# Mutating a helical minibinder against a Thermotogae acylphosphatase

The target is an acylphosphatase from Thermotogae, a small enzyme that hydrolyses acyl phosphates. The binding site comprises a glycine-rich loop, the helix that follows it and a nearby methionine-bearing loop, with arginines around the edges.

Target sequence: MKASYKVLISGRVQGVGFRNFAYRRARKLGVCGYVRNLSDGRVEIVVSGNKSAVDSFLEDVKRGPMMARVADVEIDPVDVPDISGFIIE

Starting binder, 66 residues in three helices: GVPLADMSPEERNTYRLFLRVIERVRRDPTRRSIRELRELLDRMDDDERVIYAPLARLARRVLAAQ

Here is the predicted structure of the unmutated complex.
């Protein structure tokens, strides 16, 4: 079963290695999509893949890397075009 | 651990921030600063434990001296 989400992460989440963390977890779990920093200080992730892998990825993102302080996570279903691999934008 | 010269820019920034937390405890050991450092050690994932192993060892030494 496939799942796709757009994720918006607020808090102390930029400058703490969040994008590289998301990339490493995505590769390990075999999910596709992208991660980028937004100009408003949030991190945006789009993730797609097998539902159980995506759910595991979302749990990792809610924690974040060690120096992150995740204050809020918004998760919305999304229709994504075919995305090959997981990239840092 | 990974040598500093081989770290990515984001890893070097994480290294610097981690070291700053360790130095805060060494310089001003309060219940708050000590708790913050313990929580960082608890939050490290498997990859971070490898990358930042020398700092994690330093952090544990600093905490043991408190």

All structures and binding effects described here come from a predictive model, not from experiments.

In the starting design, binder helix 1 lies along the glycine-rich loop. Its Glu10 forms a salt bridge with target Arg19, and its Asn13 hydrogen-bonds to the backbone of target Gly15. Binder Thr14, Leu17, Phe18, Leu40 and Met44 gather around target Met66 and Met67, while binder Arg43 and Glu48 hydrogen-bond to the backbone there. Binder Asp45 and Asp47 face target Arg24.

Each trial mutates the best design so far, called the template, and is compared with it.

## Trial 1: Glu36Gly

Glu36Gly leaves predicted binding essentially unchanged. The glutamate, in binder helix 2, forms a salt bridge with target Arg69, whereas glycine makes no lasting contact. That ion pair apparently contributes little, and the starting design remains the template.

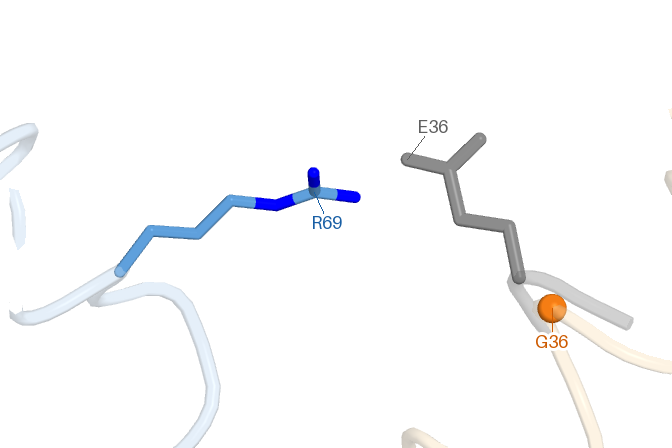
Glu36Gly beside target Arg69, with the old side chain in gray, the new residue in orange and the target in blue. Each close-up shows one of several predicted models, with close polar atoms joined by dashes; the text follows the consensus of the predictions, so the two can differ.

## Trial 2: Asn13Phe, Leu40Phe, Met44Thr, Glu48Tyr

Together, Asn13Phe, Leu40Phe, Met44Thr and Glu48Tyr give a large predicted loss and are dropped. In the template, binder Asn13 and Glu48 bond to the target backbone, and binder Leu40 and Met44 touch target Met66. Aromatic rings may fit poorly at such close quarters, but the model cannot place the variant reliably, and no single mutation can be blamed.

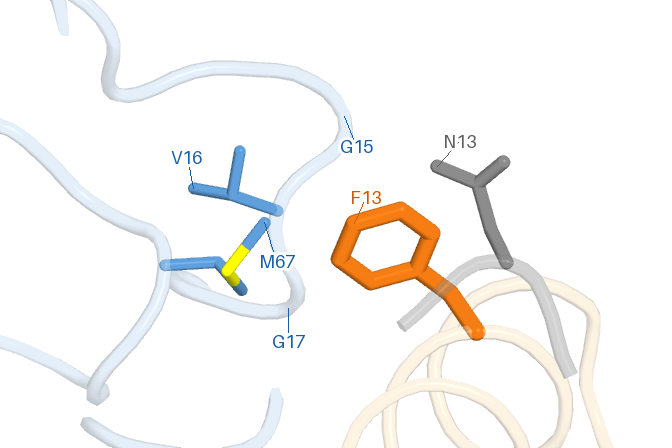
Asn13Phe with target Gly15, Val16, Gly17 and Met67.

## Trial 3: Ser8Asp

Ser8Asp is predicted to be beneficial and enters the template. The serine, in the loop before binder helix 1, has no persistent partner, but aspartate hydrogen-bonds to target Asn20. Binder Glu10 also gains contact with target Gly15 and a bond to the Gly17 backbone, and binder Thr14 bonds to the backbone of target Val16. The carboxylate, a good acceptor, may help seat the start of the helix against this loop.

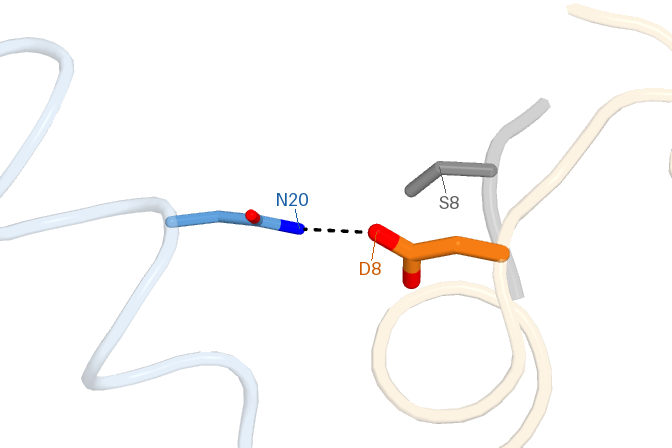
Ser8Asp with target Asn20.

## Trial 4: Asp8Glu, Glu10Ile, Glu36Leu, Asp47Thr

With Asp8Glu, Glu10Ile, Glu36Leu and Asp47Thr, predicted binding is much weaker, and the template stands. Binder Glu36 has no stable contact in this template, but the other mutations lengthen the partner of target Asn20 and remove the charges paired with target Arg19, Arg24 and Lys28. Disrupted polar contacts are a plausible cause, though there is no dependable pose to inspect.

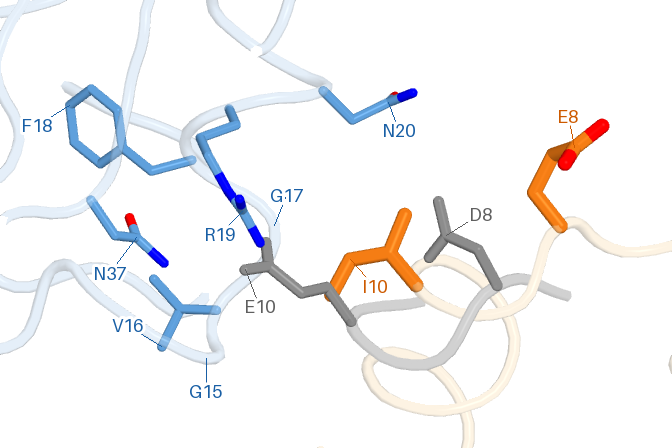
Glu10Ile and Asp8Glu with target Gly15 through Asn20 and Asn37.

## Trial 5: Asp28Asn

Asp28Asn is predicted to be neutral and is not kept. Neither side chain engages the target from this binder loop. Elsewhere, binder Tyr52 comes to rest on target Met66, with no evident benefit.

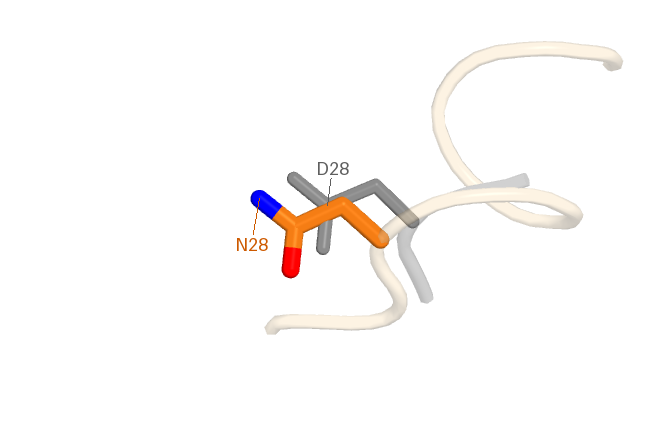
Asp28Asn, with no target residue near enough to draw.

## Trial 6: Glu10Thr

Glu10Thr reduces predicted binding, so glutamate stays. Threonine touches target Gly17 and Asn20 but loses the Arg19 salt bridge, the Gly17 backbone bond and the Gly15 contact. Binder Thr14 also lets go of target Val16 and Met67, and binder Glu48 of target Pro65. A short, neutral side chain seems unable to replace a carboxylate that reaches both backbone and arginine.

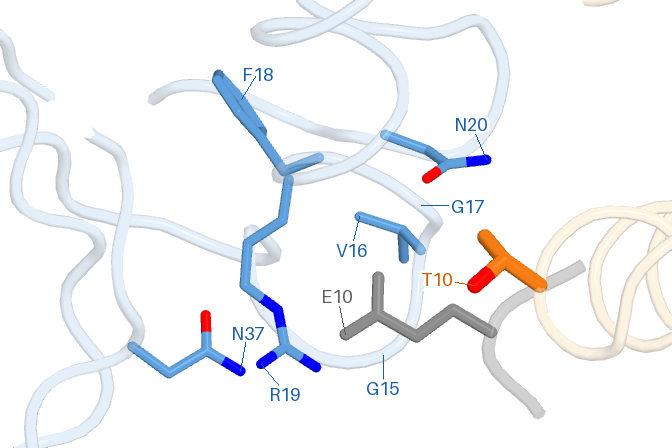
Glu10Thr with target residues including Gly17, Arg19 and Asn20.

## Trial 7: Ile51Ala

Ile51Ala makes no appreciable difference to predicted binding and is not adopted. The isoleucine, in binder helix 3, only grazes target Arg24. Alanine gives up that contact, and binder Glu48 loses its contact with target Pro65, so both appear dispensable.

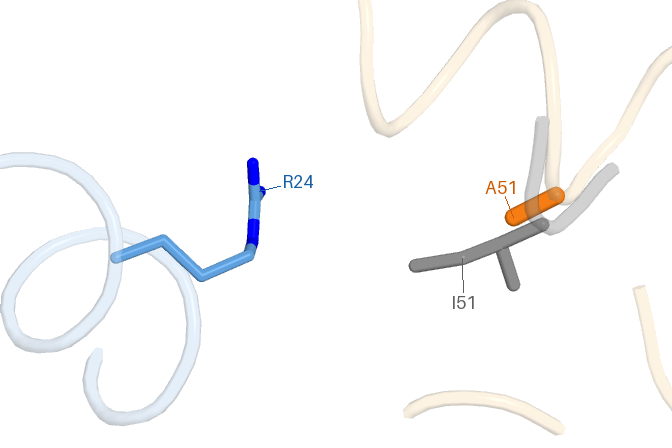
Ile51Ala with target Arg24.

## Trial 8: Asp8Tyr, Asn13Tyr, Thr14Asn, Asp47Lys

The variant carrying Asp8Tyr, Asn13Tyr, Thr14Asn and Asp47Lys is far less likely to bind, by the model, and is discarded. The first three mutations replace the hydrogen-bond partners of target Asn20, Gly15 and Val16. The fourth puts a positive charge where the template faces target Arg24 and Lys28. Crowding and repulsion could both contribute, but the binder's placement is uncertain.

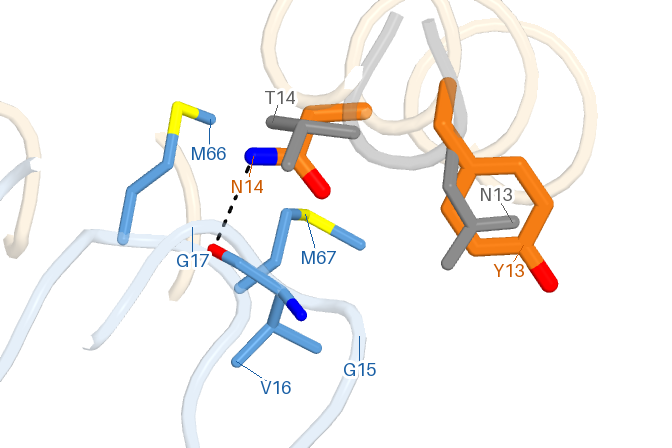
Thr14Asn and Asn13Tyr with target Gly15 through Gly17, Met66 and Met67.

## Trial 9: Glu10Leu, Glu11Gln, Asp47Ser, Glu48Tyr

Combining Glu10Leu, Glu11Gln, Asp47Ser and Glu48Tyr is predicted to be strongly deleterious, and the template is retained. Binder Glu11 merely brushes target Asn20, but the other acids engage target Arg19, Arg24, Lys28 and the Met66 backbone. No reliable complex emerges, perhaps because so much negative charge is withdrawn from a basic site.

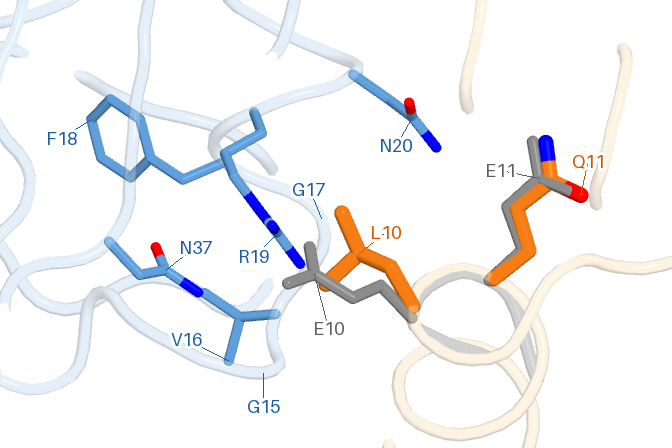
Glu10Leu and Glu11Gln, overlaid on the template's pose, with target Gly15 through Asn20 and Asn37.

## Trial 10: Glu10Asp, Val21Thr, Glu36Met, Glu48Asn

Glu10Asp, Val21Thr, Glu36Met and Glu48Asn together sharply reduce predicted binding and are not kept. Binder Asp10 preserves the salt bridge to target Arg19 but lacks the Gly17 backbone bond. Similarly, binder Asn48 touches target Met66 without bonding to its backbone. Contacts at binder positions 21 and 36 remain marginal or absent, and binder Asp47 parts from target Lys28. The shorter side chains at 10 and 48 may lack the necessary reach, although neither is tested alone.

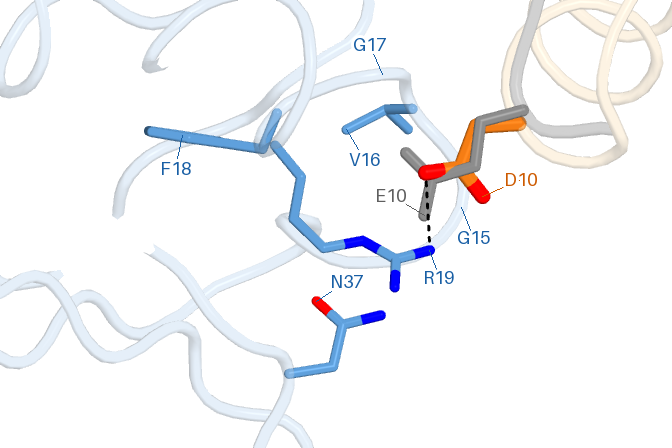
Glu10Asp with target Gly15 through Arg19 and Asn37.

## Trial 11: Asp47Ile

Asp47Ile brings a predicted gain and is carried forward. In binder helix 3, the aspartate forms salt bridges with target Arg24 and Lys28, while isoleucine simply lies against Arg24. Binder Tyr52 gains contact with target Met66, though binder Leu40 loses it, and the hydrogen bonds from binder Asp8 and Thr14 disappear.

The contacts do not fully explain the gain. Possibly the aliphatic stem of the arginine suits a hydrophobic neighbour, while exposed salt bridges earn little in competition with water.

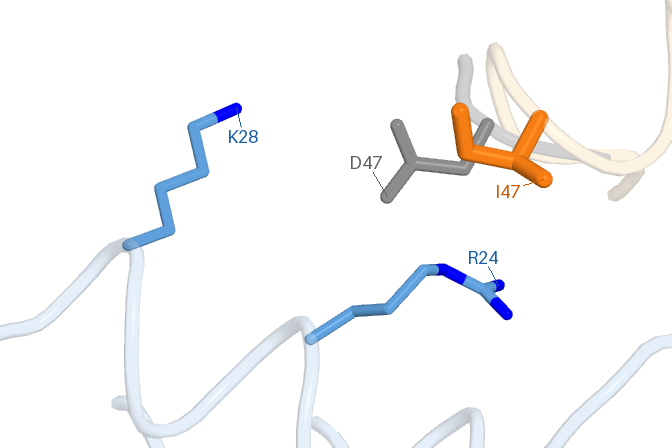
Asp47Ile with target Arg24 and Lys28.

## Trial 12: Thr14Ala, Leu17Arg, Arg32Ala, Ala56Val

Thr14Ala, Leu17Arg, Arg32Ala and Ala56Val produce a large predicted loss, leaving the template as it is. Binder Leu17 lies against target Arg12 and Met67, and arginine keeps those neighbours but brings its positive charge close to Arg12. Binder Ala14 touches target Val16 and Met67 but no longer Met66. Binder positions 32 and 56 make no sustained contact, so repulsion and poorer packing along helix 1 are the likelier causes.

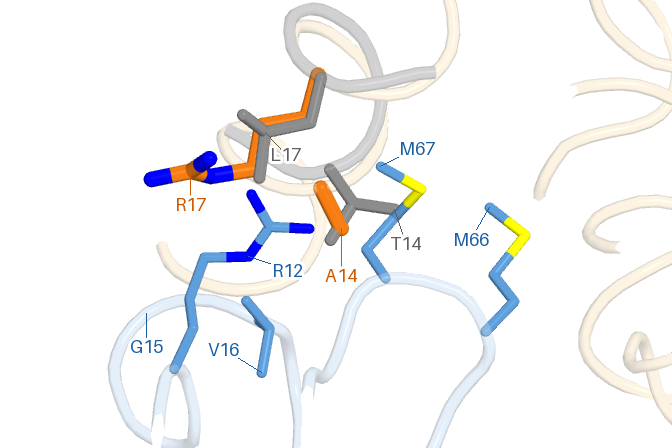
Thr14Ala and Leu17Arg with target Arg12, Gly15, Val16, Met66 and Met67.

## Trial 13: Arg31Glu

After Arg31Glu, predicted binding is about the same, and the template keeps its arginine. This position in binder helix 2 has no regular target partner with either charge, which probably explains the tolerance.

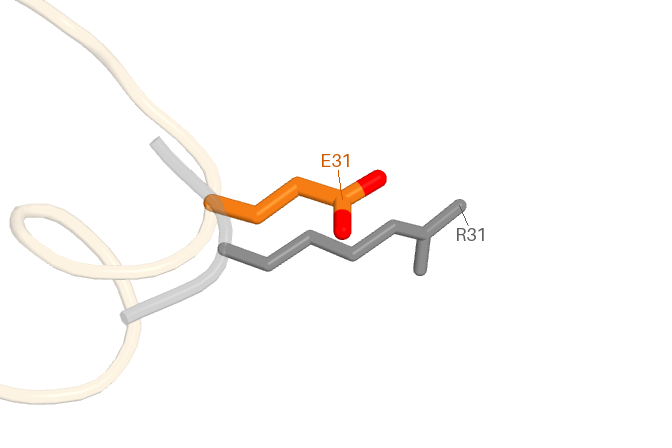
Arg31Glu, with no target residue within drawing range.

## Trial 14: Arg27Asp

Arg27Asp is neutral in the prediction and is set aside. Here at the end of binder helix 1, neither arginine nor aspartate holds a contact with the target.

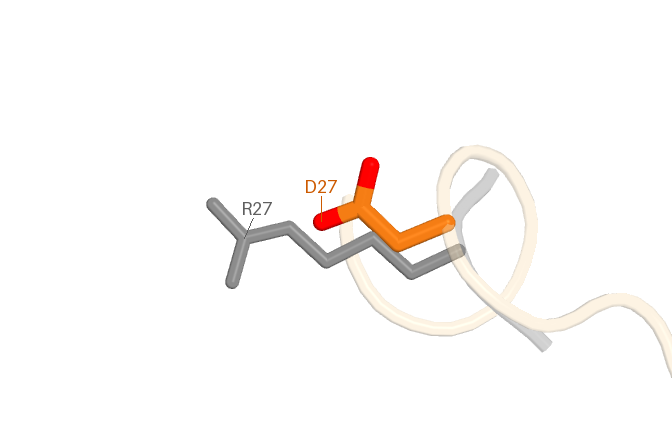
Arg27Asp, too far from the target for any of its residues to appear.

## Trial 15: Leu17His

Leu17His makes predicted binding much weaker, and leucine is retained. Leucine offers a nonpolar surface to target Met67 and Arg12, whereas with histidine the model finds no convincing arrangement. A flat, polar ring probably suits this patch poorly, consistent with the loss in the set containing Leu17Arg.

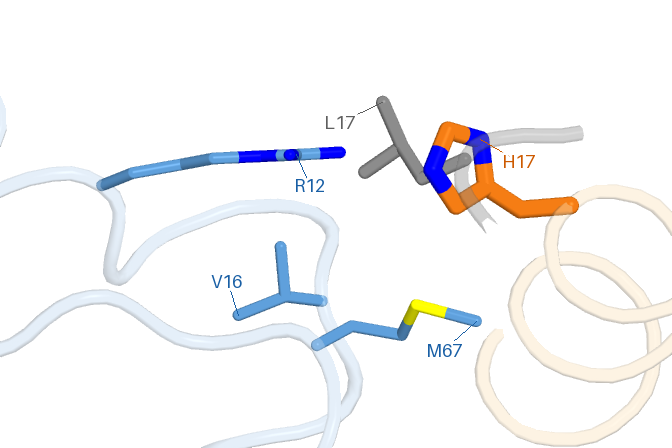
Leu17His with target Arg12, Val16 and Met67.

## Trial 16: Glu10Met

Glu10Met is predicted to be highly deleterious and is rejected. Methionine has comparable length but cannot reproduce glutamate's salt bridge to target Arg19 or its bond to the Gly17 backbone. The variant has no trustworthy pose, but taken with Glu10Thr, it suggests that the carboxylate itself matters.

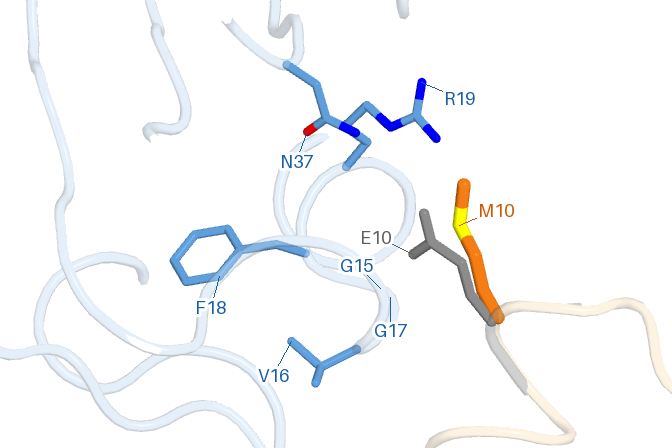
Glu10Met, superimposed on the template's pose, with target Gly15 through Arg19 and Asn37.

## Trial 17: Arg20Glu, Arg26Ala, Arg31Glu, Asp42Glu

With Arg20Glu, Arg26Ala, Arg31Glu and Asp42Glu, predicted binding is improved, and all four join the template. None of these positions in binder helices 1 and 2 consistently touches the target before or after, so contacts offer no explanation. A more negative binder may better complement the arginine-rich site, although Arg31Glu and Arg27Asp are each neutral alone. The credit belongs to the set.

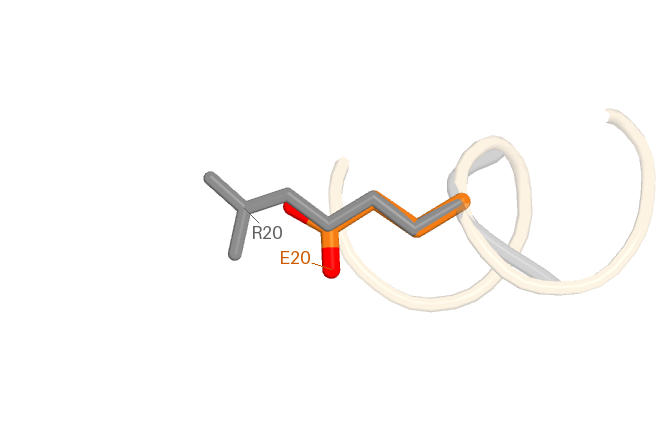
Arg20Glu, with no target residue close enough to show.

## Trial 18: Glu10Trp, Leu17Trp, Ile47Gln, Tyr52Ile

Glu10Trp, Leu17Trp, Ile47Gln and Tyr52Ile leave the design far less likely to bind, by the model, and are not adopted. Bulky indoles replace the partners of target Arg19 and Met67, while the other mutations alter side chains resting on target Arg24 and Met66. The pose is unresolved, but the earlier single mutations make binder positions 10 and 17 reasonable suspects.

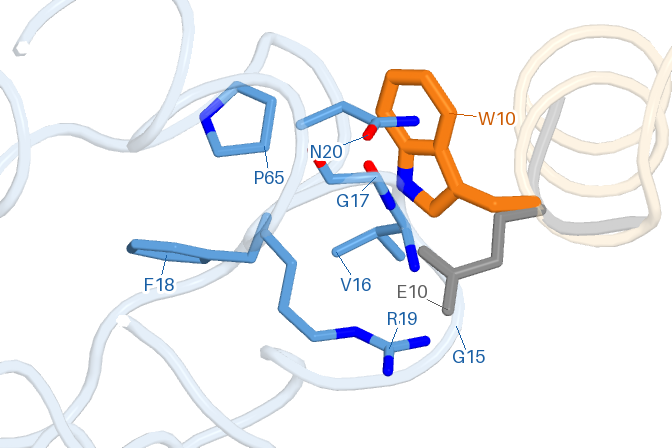
Glu10Trp, laid over the template's pose, with target Gly15 through Asn20 and Pro65.

## Trial 19: Arg43Asp, Met44Leu, Ile47Glu, Glu48Ile

For Arg43Asp, Met44Leu, Ile47Glu and Glu48Ile, the predicted loss is large, and the template stands. Binder Arg43 bonds to the backbone of target Arg63, Gly64 and Pro65, despite the like charge on Arg63. Binder Met44 and Glu48 hold target Met66, and binder Ile47 meets target Arg24. The variant cannot be placed with confidence, plausibly because aspartate at 43 and isoleucine at 48 cannot reproduce the backbone bonds.

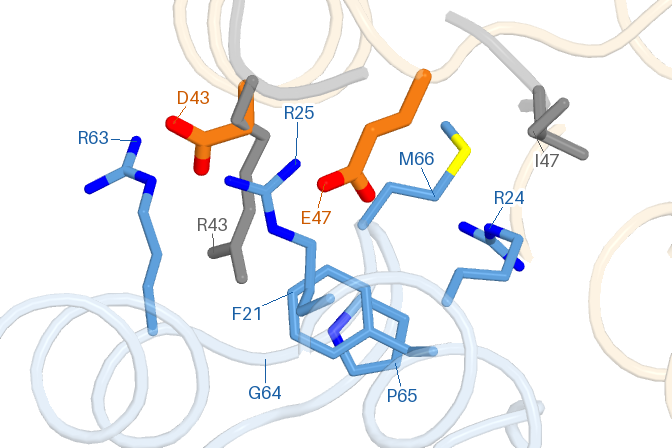
Arg43Asp and Ile47Glu, overlaid on the template's pose, with target residues including Arg24 and Arg63 through Met66.

## What this target wants from a binder

The best design overall is the template from trial 17: GVPLADMDPEERNTYRLFLEVIERVARDPTERSIRELRELLERMDDIERVIYAPLARLARRVLAAQ

It carries Ser8Asp, Arg20Glu, Arg26Ala, Arg31Glu, Asp42Glu and Asp47Ile. Its predicted binding is much stronger than that of the starting design, and its interface is modelled with confidence.

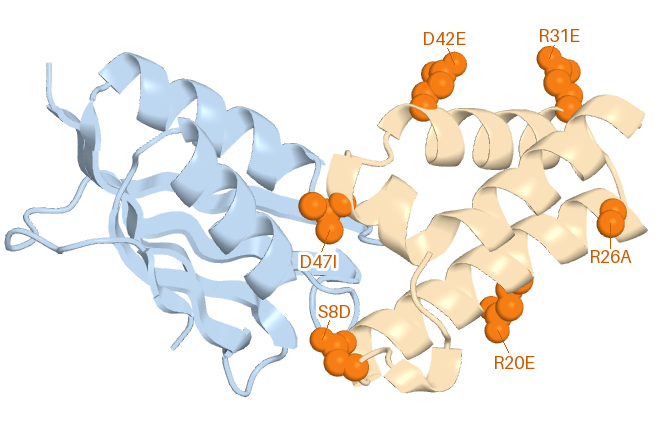
The final complex, with the target in pale blue, the binder in pale orange and side chains that differ from the start as orange spheres.

The predictions most clearly favour glutamate at binder position 10, reaching target Arg19 and the Gly17 backbone, and nonpolar leucine at 17, against target Met67 and Arg12. Threonine or methionine at 10 and histidine at 17 each weaken predicted binding. Isoleucine is preferred to aspartate at binder position 47, against target Arg24. Aspartate is preferred to serine at 8, although its bond to target Asn20 does not persist.

The modelled interface also surrounds target Met66 with binder Thr14, Phe18, Leu40, Met44 and Tyr52, while binder Asn13, Arg43 and Glu48 hydrogen-bond to the target backbone. Keeping that largely nonpolar lining and those polar groups looks prudent, although none of these positions is tested alone.

Added negative charge outside the interface appears tolerated and may help. Within it, the predictions argue against shortening side chains that reach the target backbone, putting polar or bulky groups against the methionines, or assuming that every target arginine needs an acidic partner.